# Editing an antibody against a HicB-like antitoxin

The target is a bacterial HicB-like antitoxin domain-containing protein: MVYKVALFASEEGYSVQVPGLPGCCSQGATEAEALDNIADAIREYLEVAAELAEEAQAELREVEVEA

The starting antibody Fv, numbered sequentially along each chain: VH: EVHLVESGGALVKPGGSLKLSCAASGFTFSKRSMSWVRQTPDKRLEWVATISRRGSRIYYPDSVKGQFTISRDNAKNTLYLQMSSLKSEDTAMYYCSIDHFGLFVYWGQGTSVTVSS VL: DVLMTQTPLSLPVSLGDQASISCKSSQSLLDKYFNTVYEWYLQKPGQSPKLLVYKLLDRASGVPDRFSGSGSGTDFTLKISRVEAEDLGTYYCFQAIMFLLAFGGGTKLEIK

All structures and binding outcomes here come from computational prediction, and none has been measured experimentally.

## Step 1

Q: What happens with heavy-chain G102H and light-chain N35D?

A: Predicted binding is improved, and both replacements enter the parent sequence. In CDR-H3, histidine reaches target C25, where glycine made no lasting contact. In CDR-L1, D35 gives up asparagine's hydrogen bonds to the backbone of target V18, L21 and C24, but bonds to Q17 and G23 and rests against P22. Light-chain F34 also gains contact with target A6 and Q17. Either replacement could be responsible.

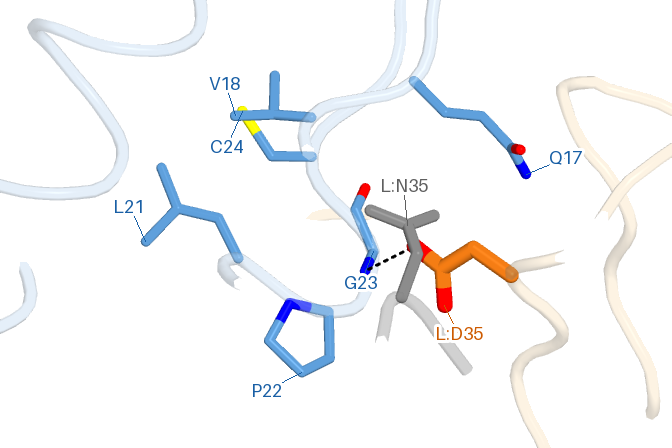
Light-chain N35D near target Q17 and the V18–C24 loop, with the old side chain gray, the new one orange and target residues blue. These views use one predicted model apiece and draw its polar contacts as dashes; the description keeps to bonds found in a majority of the models.

## Step 2

Q: How does heavy-chain K31R with light-chain F99V fare?

A: The pair underperforms in silico and is dropped. Arginine preserves lysine's salt bridge from CDR-H1 to target E51. In CDR-L3, phenylalanine lies along the target's C25–Q27 strand, which the smaller valine only grazes. That lost coverage is the likelier cause.

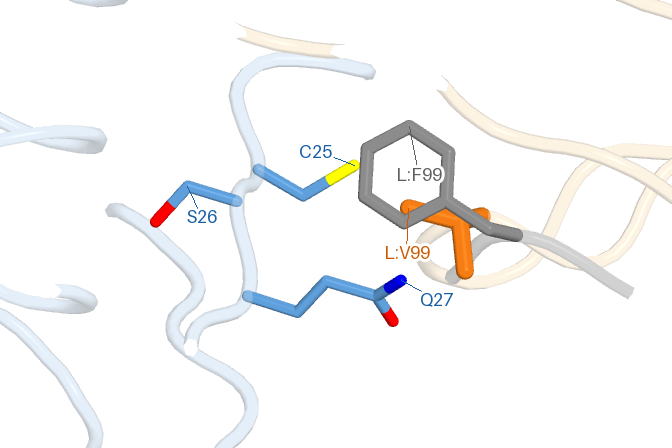
Light-chain F99V beside target C25, S26 and Q27.

## Step 3

Q: What comes of light-chain Y33T and F34Y?

A: This variant is predicted to bind worse, so the parent sequence stands. Y33 leans on target F8 and Q17, while threonine just brushes Q17. Tyrosine at 34 keeps the backbone hydrogen bond to Q17 but loses phenylalanine's packing against target A6, F8, Q17 and P19. Together, the replacements appear to uncover a largely hydrophobic patch.

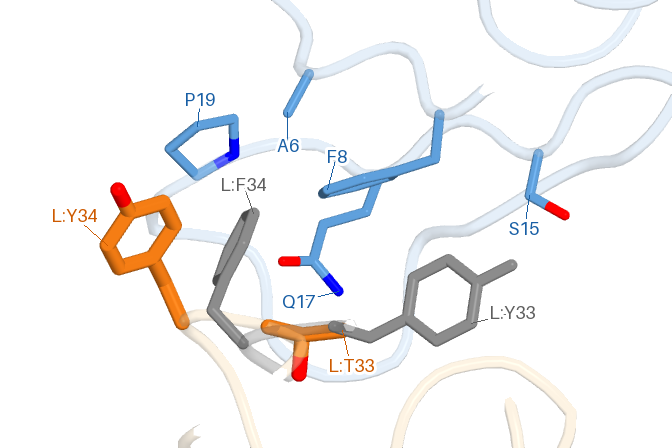
Light-chain Y33T and F34Y with target A6, F8, S15, Q17 and P19.

## Step 4

Q: What do heavy-chain S52Y and light-chain V37L do?

A: The modelled interaction gets much weaker, and neither is kept. Both original residues touch the target only lightly. Tyrosine in CDR-H2 now meets target A41 and bonds to the C25 backbone, while leucine in CDR-L1 presses against P22 and G23. However, light-chain Y33 loses target F8, and F34 loses A6 and its hydrogen bond to Q17. The added bulk may push CDR-L1 out of place.

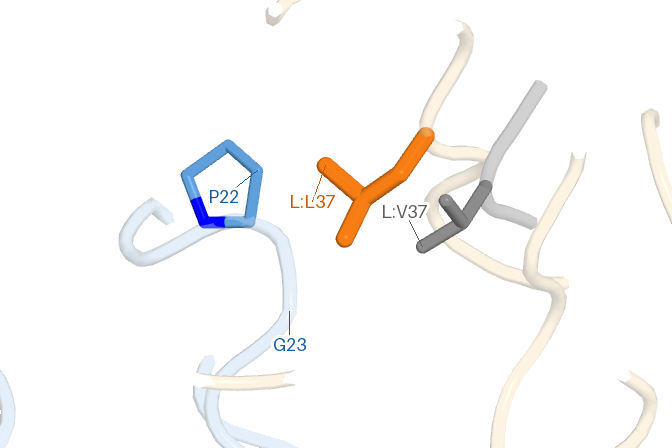
Light-chain V37L next to target P22 and G23.

## Step 5

Q: What is the effect of heavy-chain S56N?

A: The result is expected to be a stronger binder and becomes the parent sequence. Serine and asparagine both hydrogen-bond from CDR-H2 to D40 on the target's helix, so the contacts alone do not explain the gain. The amide may meet the carboxylate at a better distance or angle.

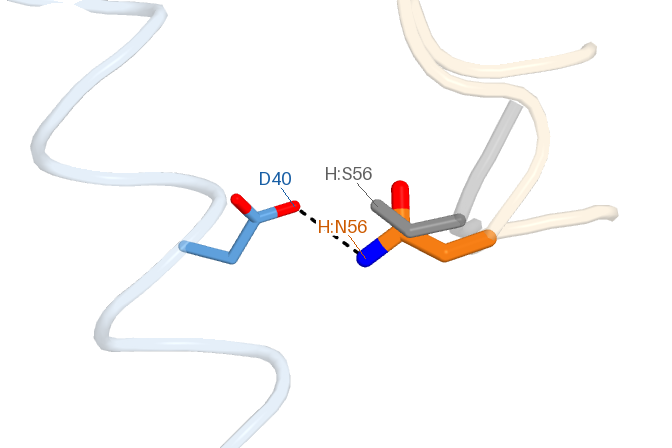
Heavy-chain S56N beside target D40.

## Step 6

Q: How does heavy-chain R53K compare with the parent sequence?

A: Predicted binding is reduced, and arginine stays. Lysine likewise lies against target E44 and forms a salt bridge with E47. The losses are elsewhere: heavy-chain S33's backbone hydrogen bond to E44, and light-chain F34's contact with target V18. Arginine's broad guanidinium group may steady this site in a way that charge alone cannot.

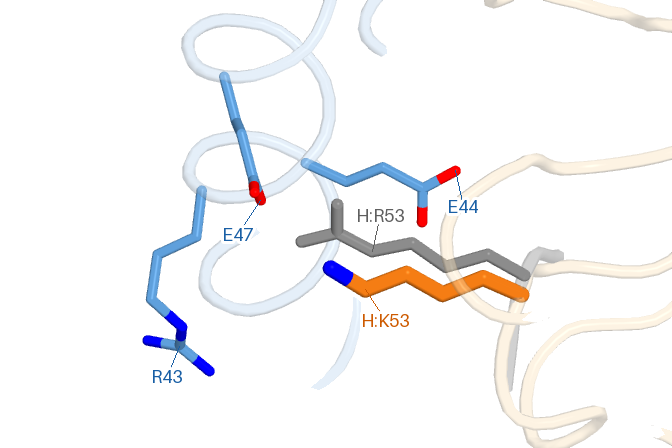
Heavy-chain R53K among target R43, E44 and E47.

## Step 7

Q: What follows from heavy-chain R54S and light-chain Y33P?

A: The modelled interaction gets weaker, and the pair is set aside. R54 in CDR-H2 forms a salt bridge with target D40, though it sits near the positive R43. Serine removes attraction and repulsion alike. Proline gives up tyrosine's contacts with target F8 and Q17. Neither new residue engages the target consistently, so either loss could matter.

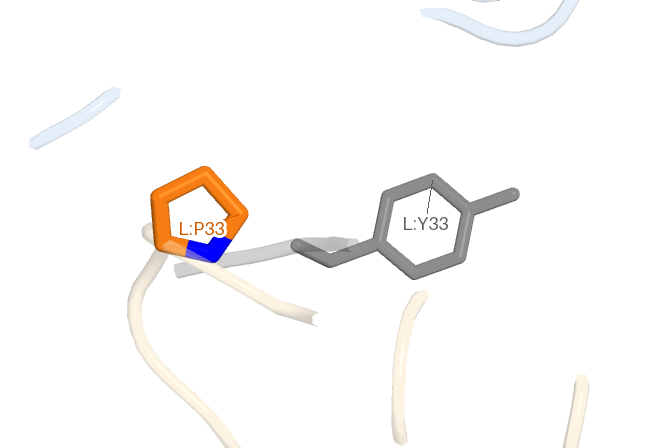
Light-chain Y33P, with the old binder laid onto the new pose and no target residue close enough to be drawn.

## Step 8

Q: What does heavy-chain R32Q change?

A: The design is expected to be a weaker binder and is not carried forward. R32 in CDR-H1 rests on V48 of the target's helix, a contact the shorter glutamine does not maintain. Despite some new contacts elsewhere, heavy-chain H100 loses target Y45 and F101 loses C24. Arginine's length may both cover V48 and help position CDR-H3.

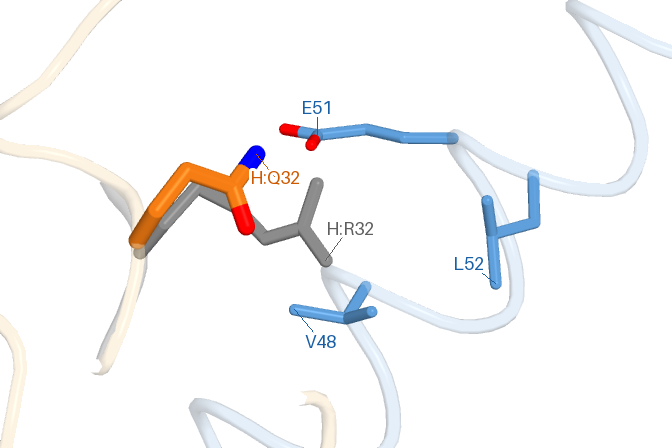
Heavy-chain R32Q near target V48, E51 and L52.

## Step 9

Q: How do heavy-chain Y59E and light-chain Y33Q perform?

A: They are predicted to bind worse than the parent sequence, which is retained. Y59 in CDR-H2 skims target C25–Q27, whereas glutamate sits against Q27 and hydrogen-bonds to it. Light-chain Q33 bonds to target Q17 but leaves F8, and heavy-chain H102 loses target C25. The new polar contacts may not repay the lost packing, and extra negative charge could be costly against this acidic target.

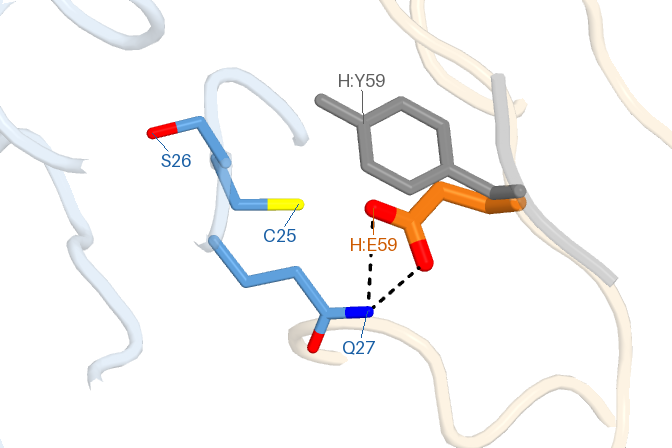
Heavy-chain Y59E alongside target C25, S26 and Q27.

## Step 10

Q: What results from heavy-chain R57Y and light-chain Y33F?

A: Predicted binding is sharply reduced, and both are discarded. Tyrosine in CDR-H2 keeps arginine's contacts with target N37 and A41 and adds S26, but cannot replace its salt bridges to D40 and E44. Light-chain F33, lacking only the hydroxyl, drifts off target F8 and Q17, and F34 loses contacts too. The missing charge is a plausible cause, though the light-chain replacement may contribute.

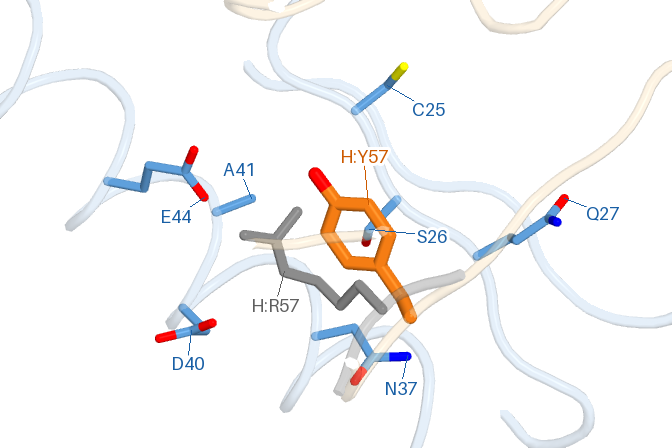
Heavy-chain R57Y with target S26, N37, D40, A41 and E44 among the surrounding residues.

## Step 11

Q: What happens with heavy-chain K31H and S33G?

A: This pair outperforms in silico and joins the parent sequence. H31 exchanges lysine's salt bridge to target E51 for a hydrogen bond. G33 gives up serine's hydrogen bonds to target E44 and hardly meets it, while heavy-chain R53 gains a salt bridge there. Heavy-chain R54 also no longer sits close to target R43. Removing the serine side chain may make room for R53, but neither replacement is tested alone.

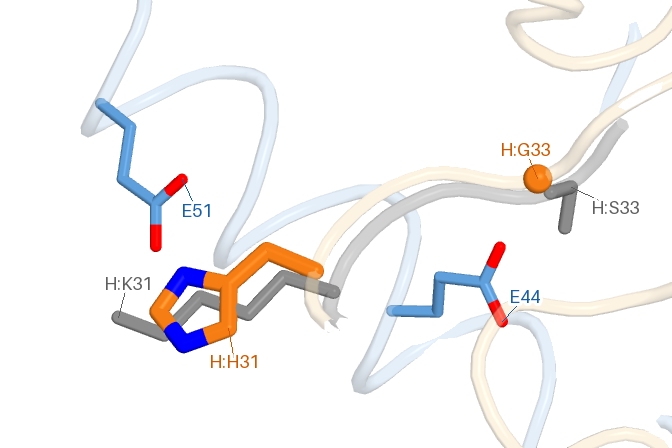
Heavy-chain K31H and S33G with target E44 and E51.

## Step 12

Q: What do heavy-chain F101I and light-chain K32S bring?

A: The variant is expected to be a much weaker binder, so the parent sequence is unchanged. F101 in CDR-H3 spans the target's loop at G23 and C24 and its helix at A41, E44 and Y45. Isoleucine reaches only the loop. In CDR-L1, serine loses lysine's contact with target F8, and light-chain Y33 slips off F8 as well. The damage probably comes from thinner packing at both sites.

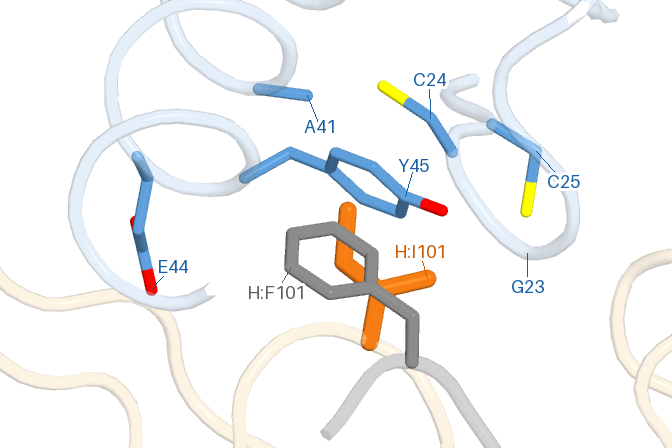
Heavy-chain F101I with target G23, C24, C25, A41, E44 and Y45.

## Step 13

Q: How does the design respond to heavy-chain S52L and R53T?

A: It underperforms badly in silico, and neither replacement stays. Leucine loses even serine's glancing contact with target E44. Threonine still touches E44 but lacks arginine's backbone hydrogen bond to it and the salt bridges to E44 and E47. Heavy-chain N56 also releases target D40. Lost charge pairing is a likely cause, and bulk at 52 may add to it, as in step 4.

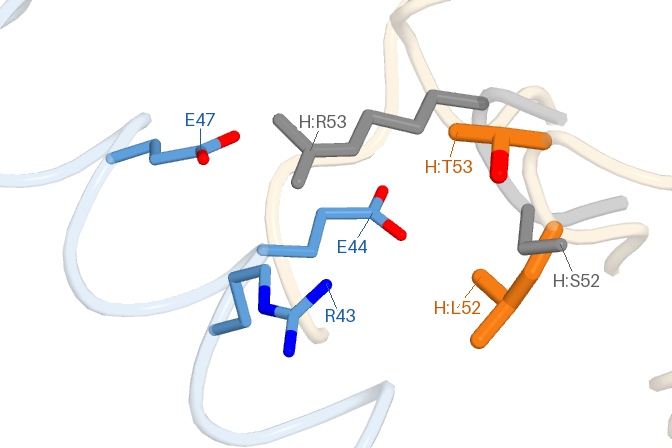
Heavy-chain S52L and R53T near target R43, E44 and E47.

## Step 14

Q: What is the outcome of heavy-chain N56Q and R57G?

A: The pair is predicted to bind far worse and is left behind. The longer glutamine hydrogen-bonds to target N37 instead of D40. Glycine keeps only a faint contact with N37, giving up A41 and the salt bridges to D40 and E44. Together with step 10, this suggests that R57 matters, although both steps include another replacement.

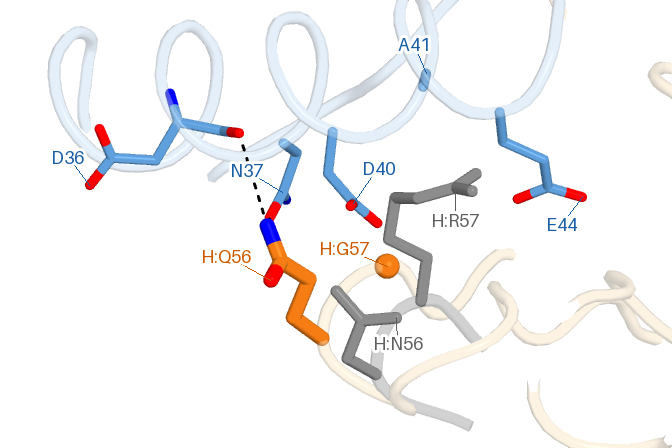
Heavy-chain N56Q and R57G beside target D36, N37, D40, A41 and E44.

## Step 15

Q: What does heavy-chain R54P do?

A: The modelled interaction gets far weaker, and R54 is retained. Proline loses the salt bridge to target D40 and offers nothing in its place. Serine lost the same contact in step 7 with a smaller penalty, even alongside another replacement, so proline's rigid backbone may also distort CDR-H2.

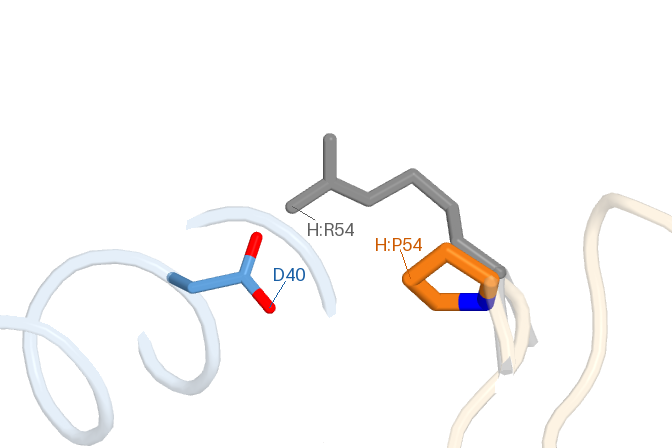
Heavy-chain R54P near target D40.

## The final design

The best design carries heavy-chain K31H, S33G, S56N and G102H, plus light-chain N35D. It is predicted to bind far better than the starting antibody, with a confidently modelled interface.

Its sequence is: VH: EVHLVESGGALVKPGGSLKLSCAASGFTFSHRGMSWVRQTPDKRLEWVATISRRGNRIYYPDSVKGQFTISRDNAKNTLYLQMSSLKSEDTAMYYCSIDHFHLFVYWGQGTSVTVSS VL: DVLMTQTPLSLPVSLGDQASISCKSSQSLLDKYFDTVYEWYLQKPGQSPKLLVYKLLDRASGVPDRFSGSGSGTDFTLKISRVEAEDLGTYYCFQAIMFLLAFGGGTKLEIK

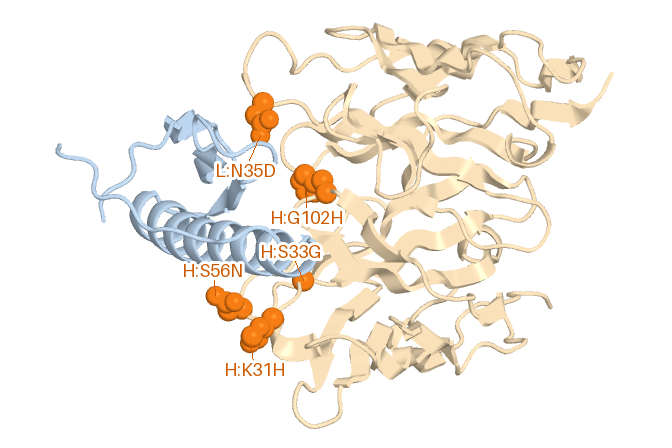
The whole final complex, with the target pale blue, the binder pale orange and side chains that differ from the start shown as orange spheres.

## What this target wants

Along the target's acidic helix, the predictions favor arginine at heavy-chain 53, 54 and 57, pairing with D40, E44 and E47. Heavy-chain N56 adds a hydrogen bond to D40, and H31 with G33 is favored as a pair. Heavy-chain R32 and H100 cover target V48, while aromatic F101 bridges the helix and the G23–C24 loop.

On the target's strands, the predictions favor large rings: light-chain Y33 and F34 over F8 and Q17, and F99 along C25–Q27. Light-chain D35, favored together with heavy-chain H102, holds the neighboring target loop.

The changes to avoid are replacing the CDR-H2 arginines, even with lysine at 53, putting proline at heavy-chain 54, and shortening heavy-chain R32. Shrinking the aromatic residues or enlarging heavy-chain S52 also looks unfavorable, though that evidence comes from paired replacements.